# Reading an Antibody Interface on an MqsR Family Toxin

## The starting design and how it sits

The target is a type II toxin-antitoxin system MqsR family toxin from Companilactobacillus; toxins of this family are ribonucleases. The sequence used may be one domain of it.

Target: MANPNDIKKVIEAIKKKRFFWKLSHRSKNYQTLSILGLGEEAIFNIIYNDLSWRDYSSGPLLDDHIPPIPGNIWIFGLTISNQKCYLKFQDKPSGIIMWISIHKQEYPLYLPYK

The binder is an antibody Fv, a heavy chain variable domain (HC) and a light chain variable domain (LC), each numbered sequentially from its own first residue.

Starting design, HC then LC: VH: QVQLVQSGAEVKKPGSSVKVSCKASGGSFSVFTFSWVRQAPGQGLEWMGSITPIFGTANYAQKFQGRVTITADESTSTAYMELSSLRSEDTAVYYCARADSPDSDHWGQGTLVTVSS VL: DIQMTQSPSSVSASVGDRVTITCRASQGFDKDFNWYQQKPGKAPKLLIYAVSNLQSGVPSRFSGSGSGTDFTLTISSLQPEDFATYYCQQYFDYWTFGQGTKVEIK

Predicted structure:
């Protein structure tokens, strides 16, 4: 479990790399965009503006592939348009921030600092 | 304006190590990802690895795993690449590079490392 | 690992010629793809980013296209200052460069 200072650093880093944010082409992500009535850029702008360190759930984690794809995984919970969402990104060695998951929470997400 | 200035050329013997520095100026340092790329004479560009200084952890290309160490010093805004167990085929120009956005990258001037027996 | 294969390895052409350089990836990635220009003794210079977008200050005679695993750099009318080596690059997970294409002016 990361300490608050490390979480703040992660958020600073990914926001400075806003132009490297990409959304994984998973059906659950696009279903969430459709339900919320938001495009990819709109939901990214909301995350950029609203994500804070207290939204942290878990990380750093290794990817669950065998072998793991390089880059730390971080998980956050954020309410977007009155929907509790599950946010997961991977900080790729290339500098890409890959948002693997942006979708509605299917189960309660533990937020240790809230 | 962001600038990456690298350390000077080096001549090394086989079996030794070299450590190349890359000093960043004119902007944020710790949040951006720095990559190291080398180019042997007459050859193409080869990615060696990268680091995002704020966390101090590096990622390495499989070919260099075990021989390369990439580090960063936030207090001096300097990234480092150290290559050990040098061989003649390690003779190359070594570049540091940083992309701030898809349309904005910065490259150091390159550091020639010559490994001769 | 993603491998990038450029073709041709070199080309000798006259001023005004159309030059086409292709790059094939061993597996697909989105638009995380650049073209670089490198002149002797200089660091690589970003020419085209995200497949088809010209970097600021790059002449309109340069264009990029492609999708999936096949990408193309085109110089519509070669100029003397276009003598250089051109590299494709993917940056989806990490960086991979093509082996380069040397363009020589006759």
């Amino acid at each position: 479990m990361a300490n608050p200072n490390d979480i703040k650093k992660v958020i600073e880093a990914i926001k400075k790399k806003r132009f490297f944010w990409k959304l994984s082409h998973r059906s659950k992500n696009y279903q969430t965009l459709s339900i919320l009535g938001l495009g990819e850029e709109a939901i990214f702008n909301i995350i950029y503006n609203d994500l804070s360190w207290r939204d942290y759930s878990s990380g750093p984690l290794l990817d669950d592939h065998i072998p793991p794809i390089p880059g730390n995984i971080w998980i956050f919970g954020l309410t977007i348009s009155n929907q509790k969402c599950y946010l997961k990104f991977q900080d790729k060695p290339s500098g890409i921030i890959m948002w693997i998951s942006i979708h509605k929470q299917e189960y309660p997400l533990y937020l240790p600092y809230k | 304006q962001v600038q990456l200035v690298q350390s000077g050329a080096e001549v090394k013997k086989p079996g030794s190590s070299v450590k190349v520095s890359c000093k960043a100026s004119g902007g944020s340092f710790s949040v951006f990802t720095f990559s190291w790329v080398r180019q042997a004479p007459g050859q193409g560009l080869e990615w060696m690895g990268s680091i995002t200084p704020i966390f101090g952890t590096a990622n390495y290309a499989q070919k260099f795993q075990g021989r390369v160490t990439i580090t960063a010093d936030e207090s001096t805004s300097t990234a480092y690449m150290e290559l050990s167990s040098l061989r003649s085929e390690d003779t190359a120009v070594y570049y540091c590079a940083r992309a701030d956005s898809p349309d904005s990258d910065h490259w150091g001037q390159g550091t020639l490392v010559t490994v001769s027996s | 690992d993603i491998q990038m294969t450029q073709s041709p390895s070199s080309v000798s052409a006259s001023v005004g010629d159309r030059v086409t350089i292709t790059c094939r990836a061993s597996q697909g990635f989105d638009k995380d793809f650049n073209w670089y220009q490198q002149k002797p003794g200089k660091a690589p210079k970003l020419l085209i980013y995200a497949v088809s977008n010209l970097q600021s200050g790059v002449p309109s005679r340069f264009s990029g296209s492609g999708s999936g695993t096949d990408f193309t750099l085109t110089i519509s009318s070669l100029q003397p200052e276009d003598f250089a080596t051109y590299y494709c690059q993917q940056y989806f997970d990490y960086w991979t460069f093509g082996q380069g294409t040397k363009v020589e002016i006759k």

No binding experiment informs this document: the structures and the effects described are all computed.

In the model, HC sits over a target helix. HC V31 lies against A13 and K16, HC I54 against K9, and HC F55 against V10, while the HC T33 side chain hydrogen-bonds to K17. In CDR-H3, HC P102 rests on the target's loop residues F19 and F20. LC covers the neighbouring strand region: LC D30 and D32 form salt bridges with K22, LC D93 with K92, and the backbones of LC Y91, F92 and D93 hydrogen-bond to S94. Between the two chains, the target's P93 meets HC W47, S50 and N59.

In what follows, "the reference" is the best design so far, and every new design is compared with it.

## CDR-H2 and CDR-H3 over the helix and the F19–F20 loop

Problem: Are the paired substitutions HC F55Y and HC P102G expected to be affinity-enhancing or affinity-reducing?

Solution: Expected to be strongly reducing, so the starting design remains the reference. HC F55 covers V10; Y55 turns to D91 instead, packing against it and hydrogen-bonding to it. HC P102 covers F19 and F20, whereas G102 only grazes F19. A likely reason is lost nonpolar cover, since glycine has no side chain to offer, but the pair does not show which substitution costs more.

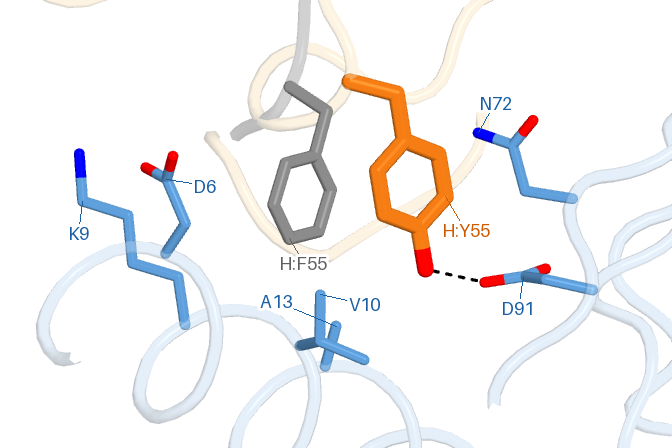
Close-up of HC F55Y with target residues V10 and D91 among those drawn; the old side chain is gray, the new one orange and the target blue. These views use one predicted model apiece and draw its polar contacts as dashes; a bond that most other predictions lack is treated as absent in the text.

## CDR-H1 and CDR-L3 on either side of the site

Problem: Can HC V31A together with LC F92H be regarded as beneficial for engagement of the target?

Solution: Yes, the pair is predicted to be beneficial, and both substitutions are carried into the reference. HC A31 still lies against A13 and K16, as V31 does. LC F92 packs on M98 and hydrogen-bonds to S94 through its backbone; H92 makes only light contact with K92, S94, I96 and M98. The listed contacts shrink rather than grow, so they do not explain the gain.

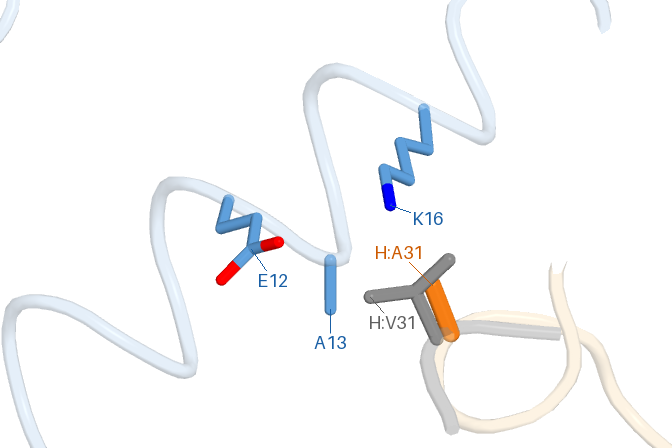
Close-up of HC V31A with target residues E12, A13 and K16.

Problem: Is the variant with HC F34L and LC Y94V worth pursuing for binding?

Solution: Yes, it is predicted to bind better, and both substitutions join the reference. HC position 34 has no steady contact with the target before or after. LC Y94 touches P93 and S94 only lightly, while V94 packs firmly on P93. A compact nonpolar side chain plausibly suits that proline, though the share owed to HC F34L is unknown. The salt bridge from LC D30 to K22 is absent from this model.

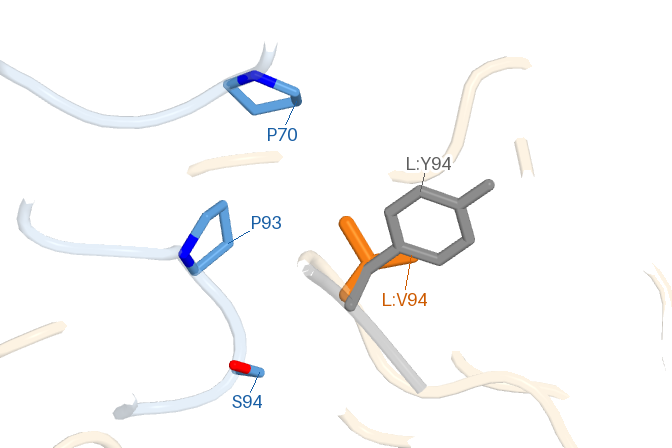
Close-up of LC Y94V with target residues P70, P93 and S94.

## CDR-H2 and its neighbours

Problem: Is the interaction with the target likely to be reinforced by HC F55L?

Solution: Yes, likely reinforced, according to the prediction, and L55 enters the reference. This substitution is made alone, so the effect belongs to it. HC F55 packs on V10 and A13; L55 keeps both and adds K9. Leucine's smaller, flexible nonpolar side chain probably fits this stretch of helix well. Nearby, HC I54 gains E12, LC Y91 gains F20 and the LC D30 salt bridge to K22 returns, while HC S28 loses its hydrogen bond to K16 and HC A31 its contact with A13.

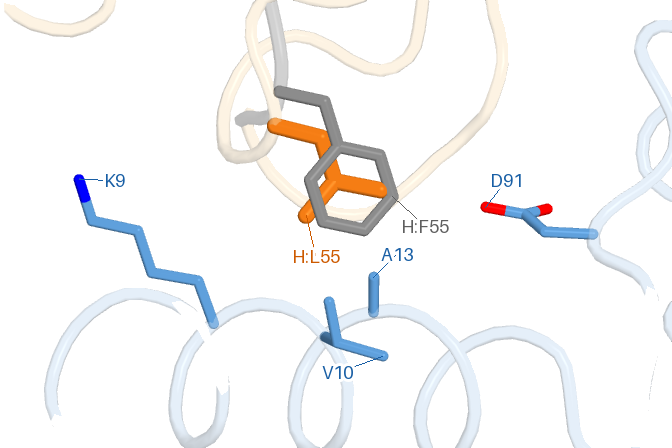
Close-up of HC F55L with target residues K9, V10, A13 and D91.

Problem: Are HC I54L and LC H92Y, made together, expected to be affinity-enhancing or affinity-reducing?

Solution: Expected to be neither; the reference stands. HC L54 packs on K9 and E12 just as I54 does, which is unsurprising for two aliphatic side chains of equal size. LC Y92 packs on M98, where H92 makes only light contacts, but the salt bridge between LC D93 and K92 disappears.

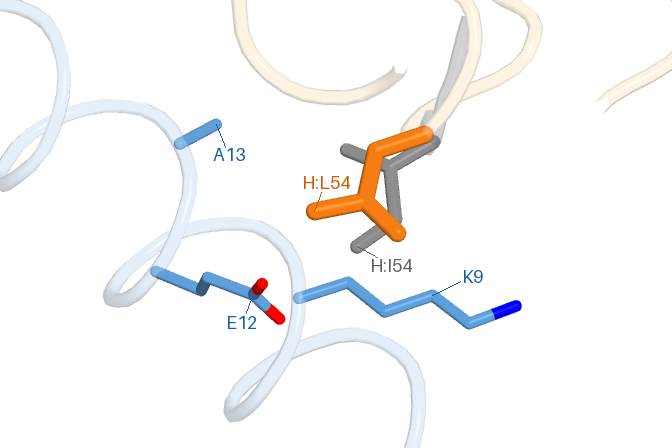
Close-up of HC I54L with target residues K9, E12 and A13.

Problem: Can HC N59V with HC P102K be regarded as beneficial for engagement of the target?

Solution: No, the pair is predicted to be strongly detrimental, and the reference is kept. HC V59 still packs on P93, as N59 does. HC K102 holds F19 but gives up F20, and LC Y91 also loses F20. A plausible reason is that a charged lysine suits these aromatic residues less well than proline, although N59V cannot be cleared of blame.

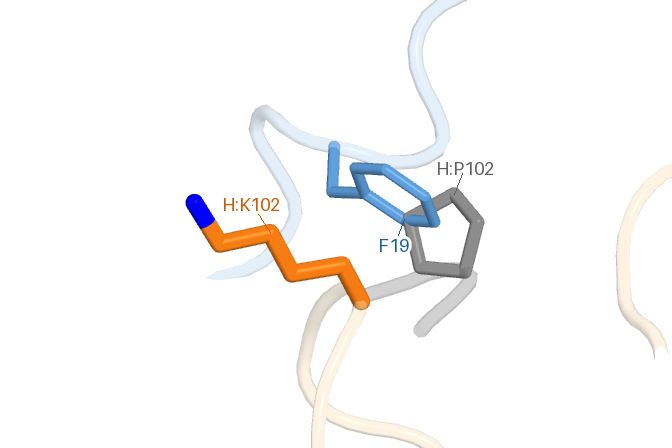
Close-up of HC P102K beside target residue F19, with the old binder laid onto the new pose.

Problem: Is the variant with HC A31L and HC L55Y worth pursuing for binding?

Solution: Not for binding; it is predicted to be about unchanged, so the reference stays. HC L31 reaches E12 and A13 as well as the K16 that A31 already covers. HC Y55 keeps V10 and A13 but exchanges K9 for a packing contact and hydrogen bond with D91. Hydrogen bonds also appear from HC S28 to K16 and from HC T52 to K17. Gains and losses may simply offset each other.

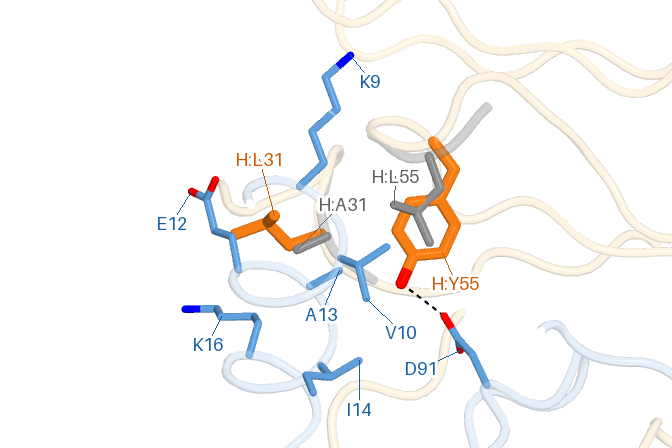
Close-up of HC A31L and HC L55Y with target residues including K9, E12, K16 and D91.

## CDR-H3 at the F19–F20 loop

Problem: Is the interaction with the target likely to be reinforced by HC D100N?

Solution: No, likely undermined, by the model's estimate, and D100 stays in the reference. As the only substitution, it accounts for the drop. HC D100 barely meets F19 and F20, yet N100 packs on F20, and HC S101 gains F20 too. In exchange, HC P102 lets go of F20 and the LC D30 salt bridge to K22 is lost. Removing the aspartate's negative charge may unsettle the loop, but the contacts do not settle the matter.

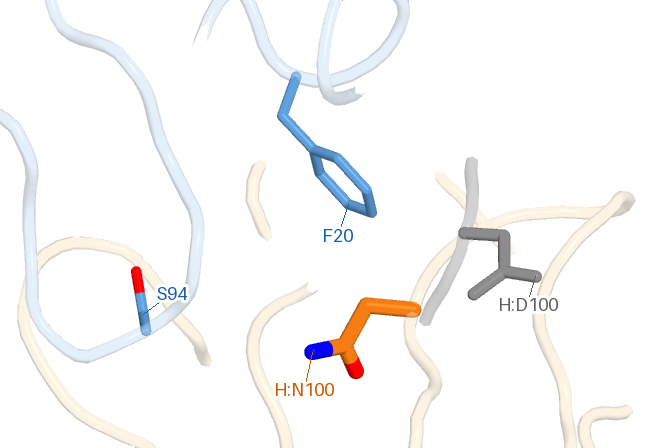
Close-up of HC D100N with target residues F20 and S94, with the old binder laid onto the new pose.

## CDR-H2 and CDR-L3 revisited

Problem: Is HC L55I expected to be affinity-enhancing or affinity-reducing?

Solution: Expected to be neither, and the reference keeps L55. HC I55 packs on K9, V10 and A13 exactly as L55 does, and HC T52 gains a hydrogen bond to K17. The two side chains are equally large and equally nonpolar, which probably explains why they are interchangeable here.

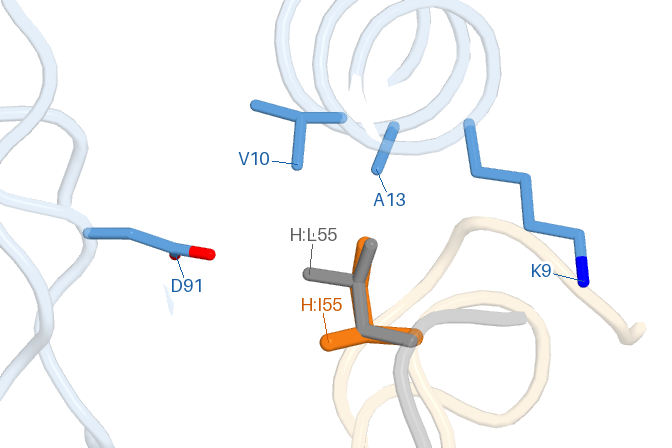
Close-up of HC L55I with target residues K9, V10, A13 and D91.

Problem: Can LC Y91I be regarded as beneficial for engagement of the target?

Solution: No, it is predicted to be inconsequential; Y91 remains in the reference. LC I91 keeps the contact with I96 and the backbone hydrogen bond to S94, and gives up only F20. Isoleucine is still nonpolar, which plausibly suffices beside I96.

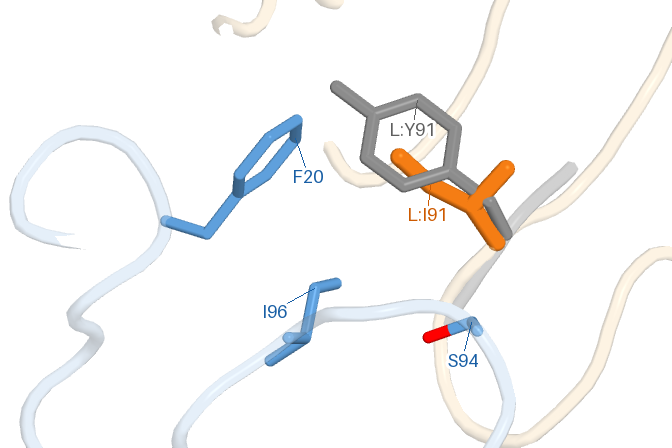
Close-up of LC Y91I with target residues F20, S94 and I96.

Problem: Is the variant with HC L55F and LC Y91F worth pursuing for binding?

Solution: No, it is predicted to bind worse, and the reference is unchanged. HC F55 holds V10 and A13 but loses the K9 contact of L55, and HC I54 loses E12, though HC A31 regains A13. LC F91 keeps I96 and the backbone hydrogen bond to S94 but loses F20. Since LC Y91I loses F20 without a predicted penalty, the lost cover on the helix is the likelier cause, though not a proven one.

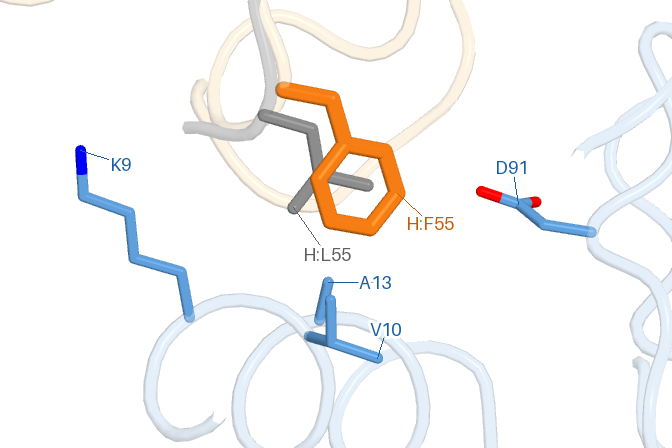
Close-up of HC L55F with target residues K9, V10, A13 and D91.

## The HC loops and LC position 91

Problem: Is the interaction with the target likely to be reinforced by HC A31R combined with HC S101F?

Solution: No, likely badly undermined, the prediction says, so neither is adopted. HC R31 packs on E12 and K16 and forms a salt bridge with E12, where A31 touches only K16. HC S101 packs on F19, but F101 has just a faint contact with F20. Phenylalanine's bulk in place of a small serine may disturb the loop; the two effects cannot be separated.

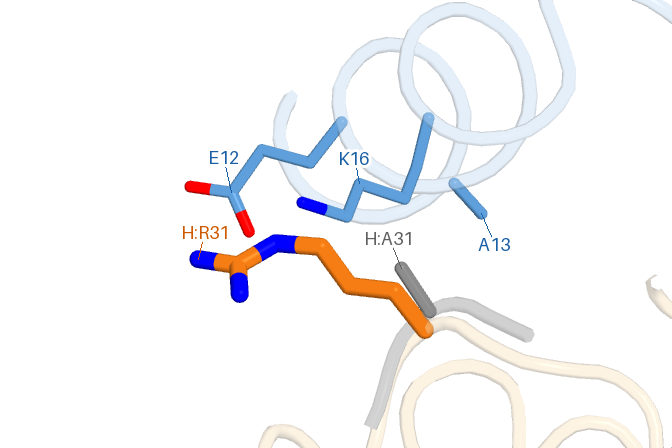
Close-up of HC A31R with target residues E12, A13 and K16.

Problem: Are HC I54T and LC Y91R together expected to be affinity-enhancing or affinity-reducing?

Solution: Expected to be reducing; the reference holds. HC I54 packs on K9 and E12, while T54 only brushes K9 and A13. LC R91 keeps the backbone hydrogen bond to S94 but loses Y91's packing on F20 and I96. Both substitutions replace less polar side chains with more polar ones, a plausible reason for the weaker packing. HC A31 gains A13, HC L55 loses it, and LC H92 gains a backbone hydrogen bond to S94.

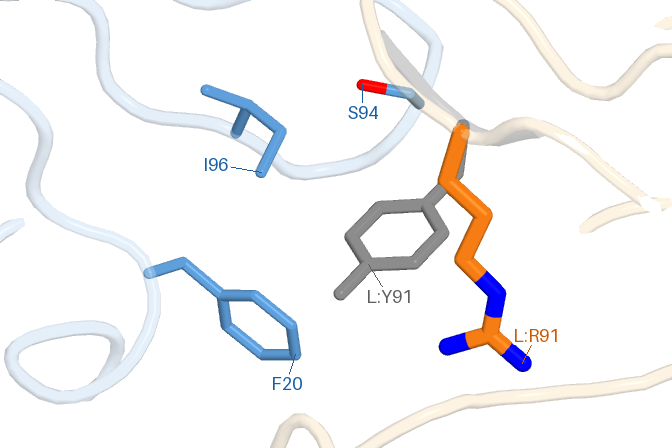
Close-up of LC Y91R with target residues F20, S94 and I96.

Problem: Can HC I54D paired with HC P102R be regarded as beneficial for engagement of the target?

Solution: No, the pair is predicted to be strongly detrimental and is set aside. HC D54 packs on K9 and A13 but no longer on E12, whose negative charge it shares. HC R102 keeps F20 and loses F19. Around them, HC L55 moves from K9 to D91 and LC Y91 loses F20. Placing charge where the reference has nonpolar side chains is the probable fault, with the blame undivided.

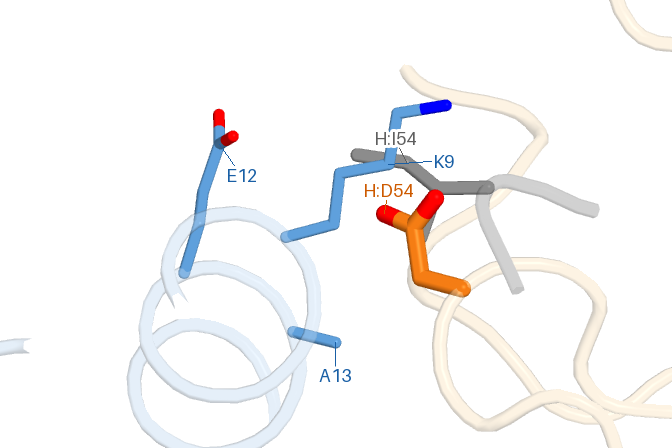
Close-up of HC I54D with target residues K9, E12 and A13.

Problem: Is the variant with HC P102V and LC Y91G worth pursuing for binding?

Solution: No, it is predicted to bind much worse, and the reference is retained. The whole modelled pose shifts. HC V102 has no steady contact with the target, whereas P102 covers F19 and F20. LC G91 barely reaches P70, losing F20, I96 and the backbone hydrogen bond to S94. The missing side chain at LC 91 is one plausible cause, but the contribution of P102V remains open.

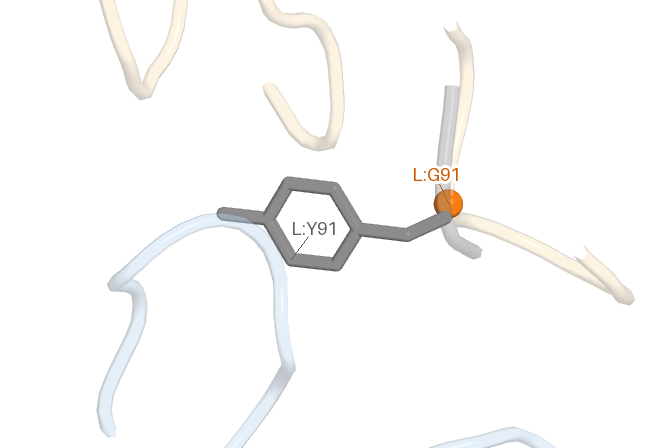
Close-up of LC Y91G with the old binder laid onto the new pose; no target residue is close enough to be drawn.

## The final design and what this target wants

The overall best is the reference carrying HC V31A, F34L and F55L with LC F92H and Y94V. It is predicted to be far better than the starting design, with a confidently modelled interface.

Final design, HC then LC: VH: QVQLVQSGAEVKKPGSSVKVSCKASGGSFSAFTLSWVRQAPGQGLEWMGSITPILGTANYAQKFQGRVTITADESTSTAYMELSSLRSEDTAVYYCARADSPDSDHWGQGTLVTVSS VL: DIQMTQSPSSVSASVGDRVTITCRASQGFDKDFNWYQQKPGKAPKLLIYAVSNLQSGVPSRFSGSGSGTDFTLTISSLQPEDFATYYCQQYHDVWTFGQGTKVEIK

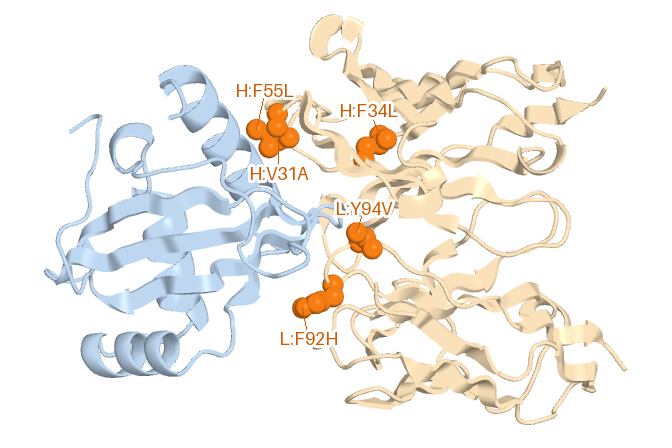
The whole final complex, with the target pale blue, the binder pale orange and the side chains that differ from the start as orange spheres.

Over the helix, the predictions favor an aliphatic side chain at HC 55: leucine beats phenylalanine when changed alone, and isoleucine matches leucine. Tyrosine there holds level only alongside HC A31L. HC 54 likewise favors isoleucine or leucine beside K9 and E12; threonine and aspartate appear only in weaker pairs. At HC 31, alanine serves well, and the salt bridge gained by arginine does not rescue its pair.

At the F19–F20 loop, the predictions favor keeping HC P102. Glycine, lysine, arginine and valine all sit in much weaker designs, but always with a partner substitution, so the case is strong rather than closed. HC D100 is better kept than changed to asparagine, and HC S101 is best left small until phenylalanine is tested alone.

On the LC side, position 91 accepts tyrosine or isoleucine, while arginine and glycine are doubtful. Valine at LC 94 suits P93 in the model, and the acids at LC 30, 32 and 93 answer the lysines K22 and K92. What to avoid, on these predictions, is putting charge or empty space where nonpolar side chains cover the helix and the F19–F20 loop.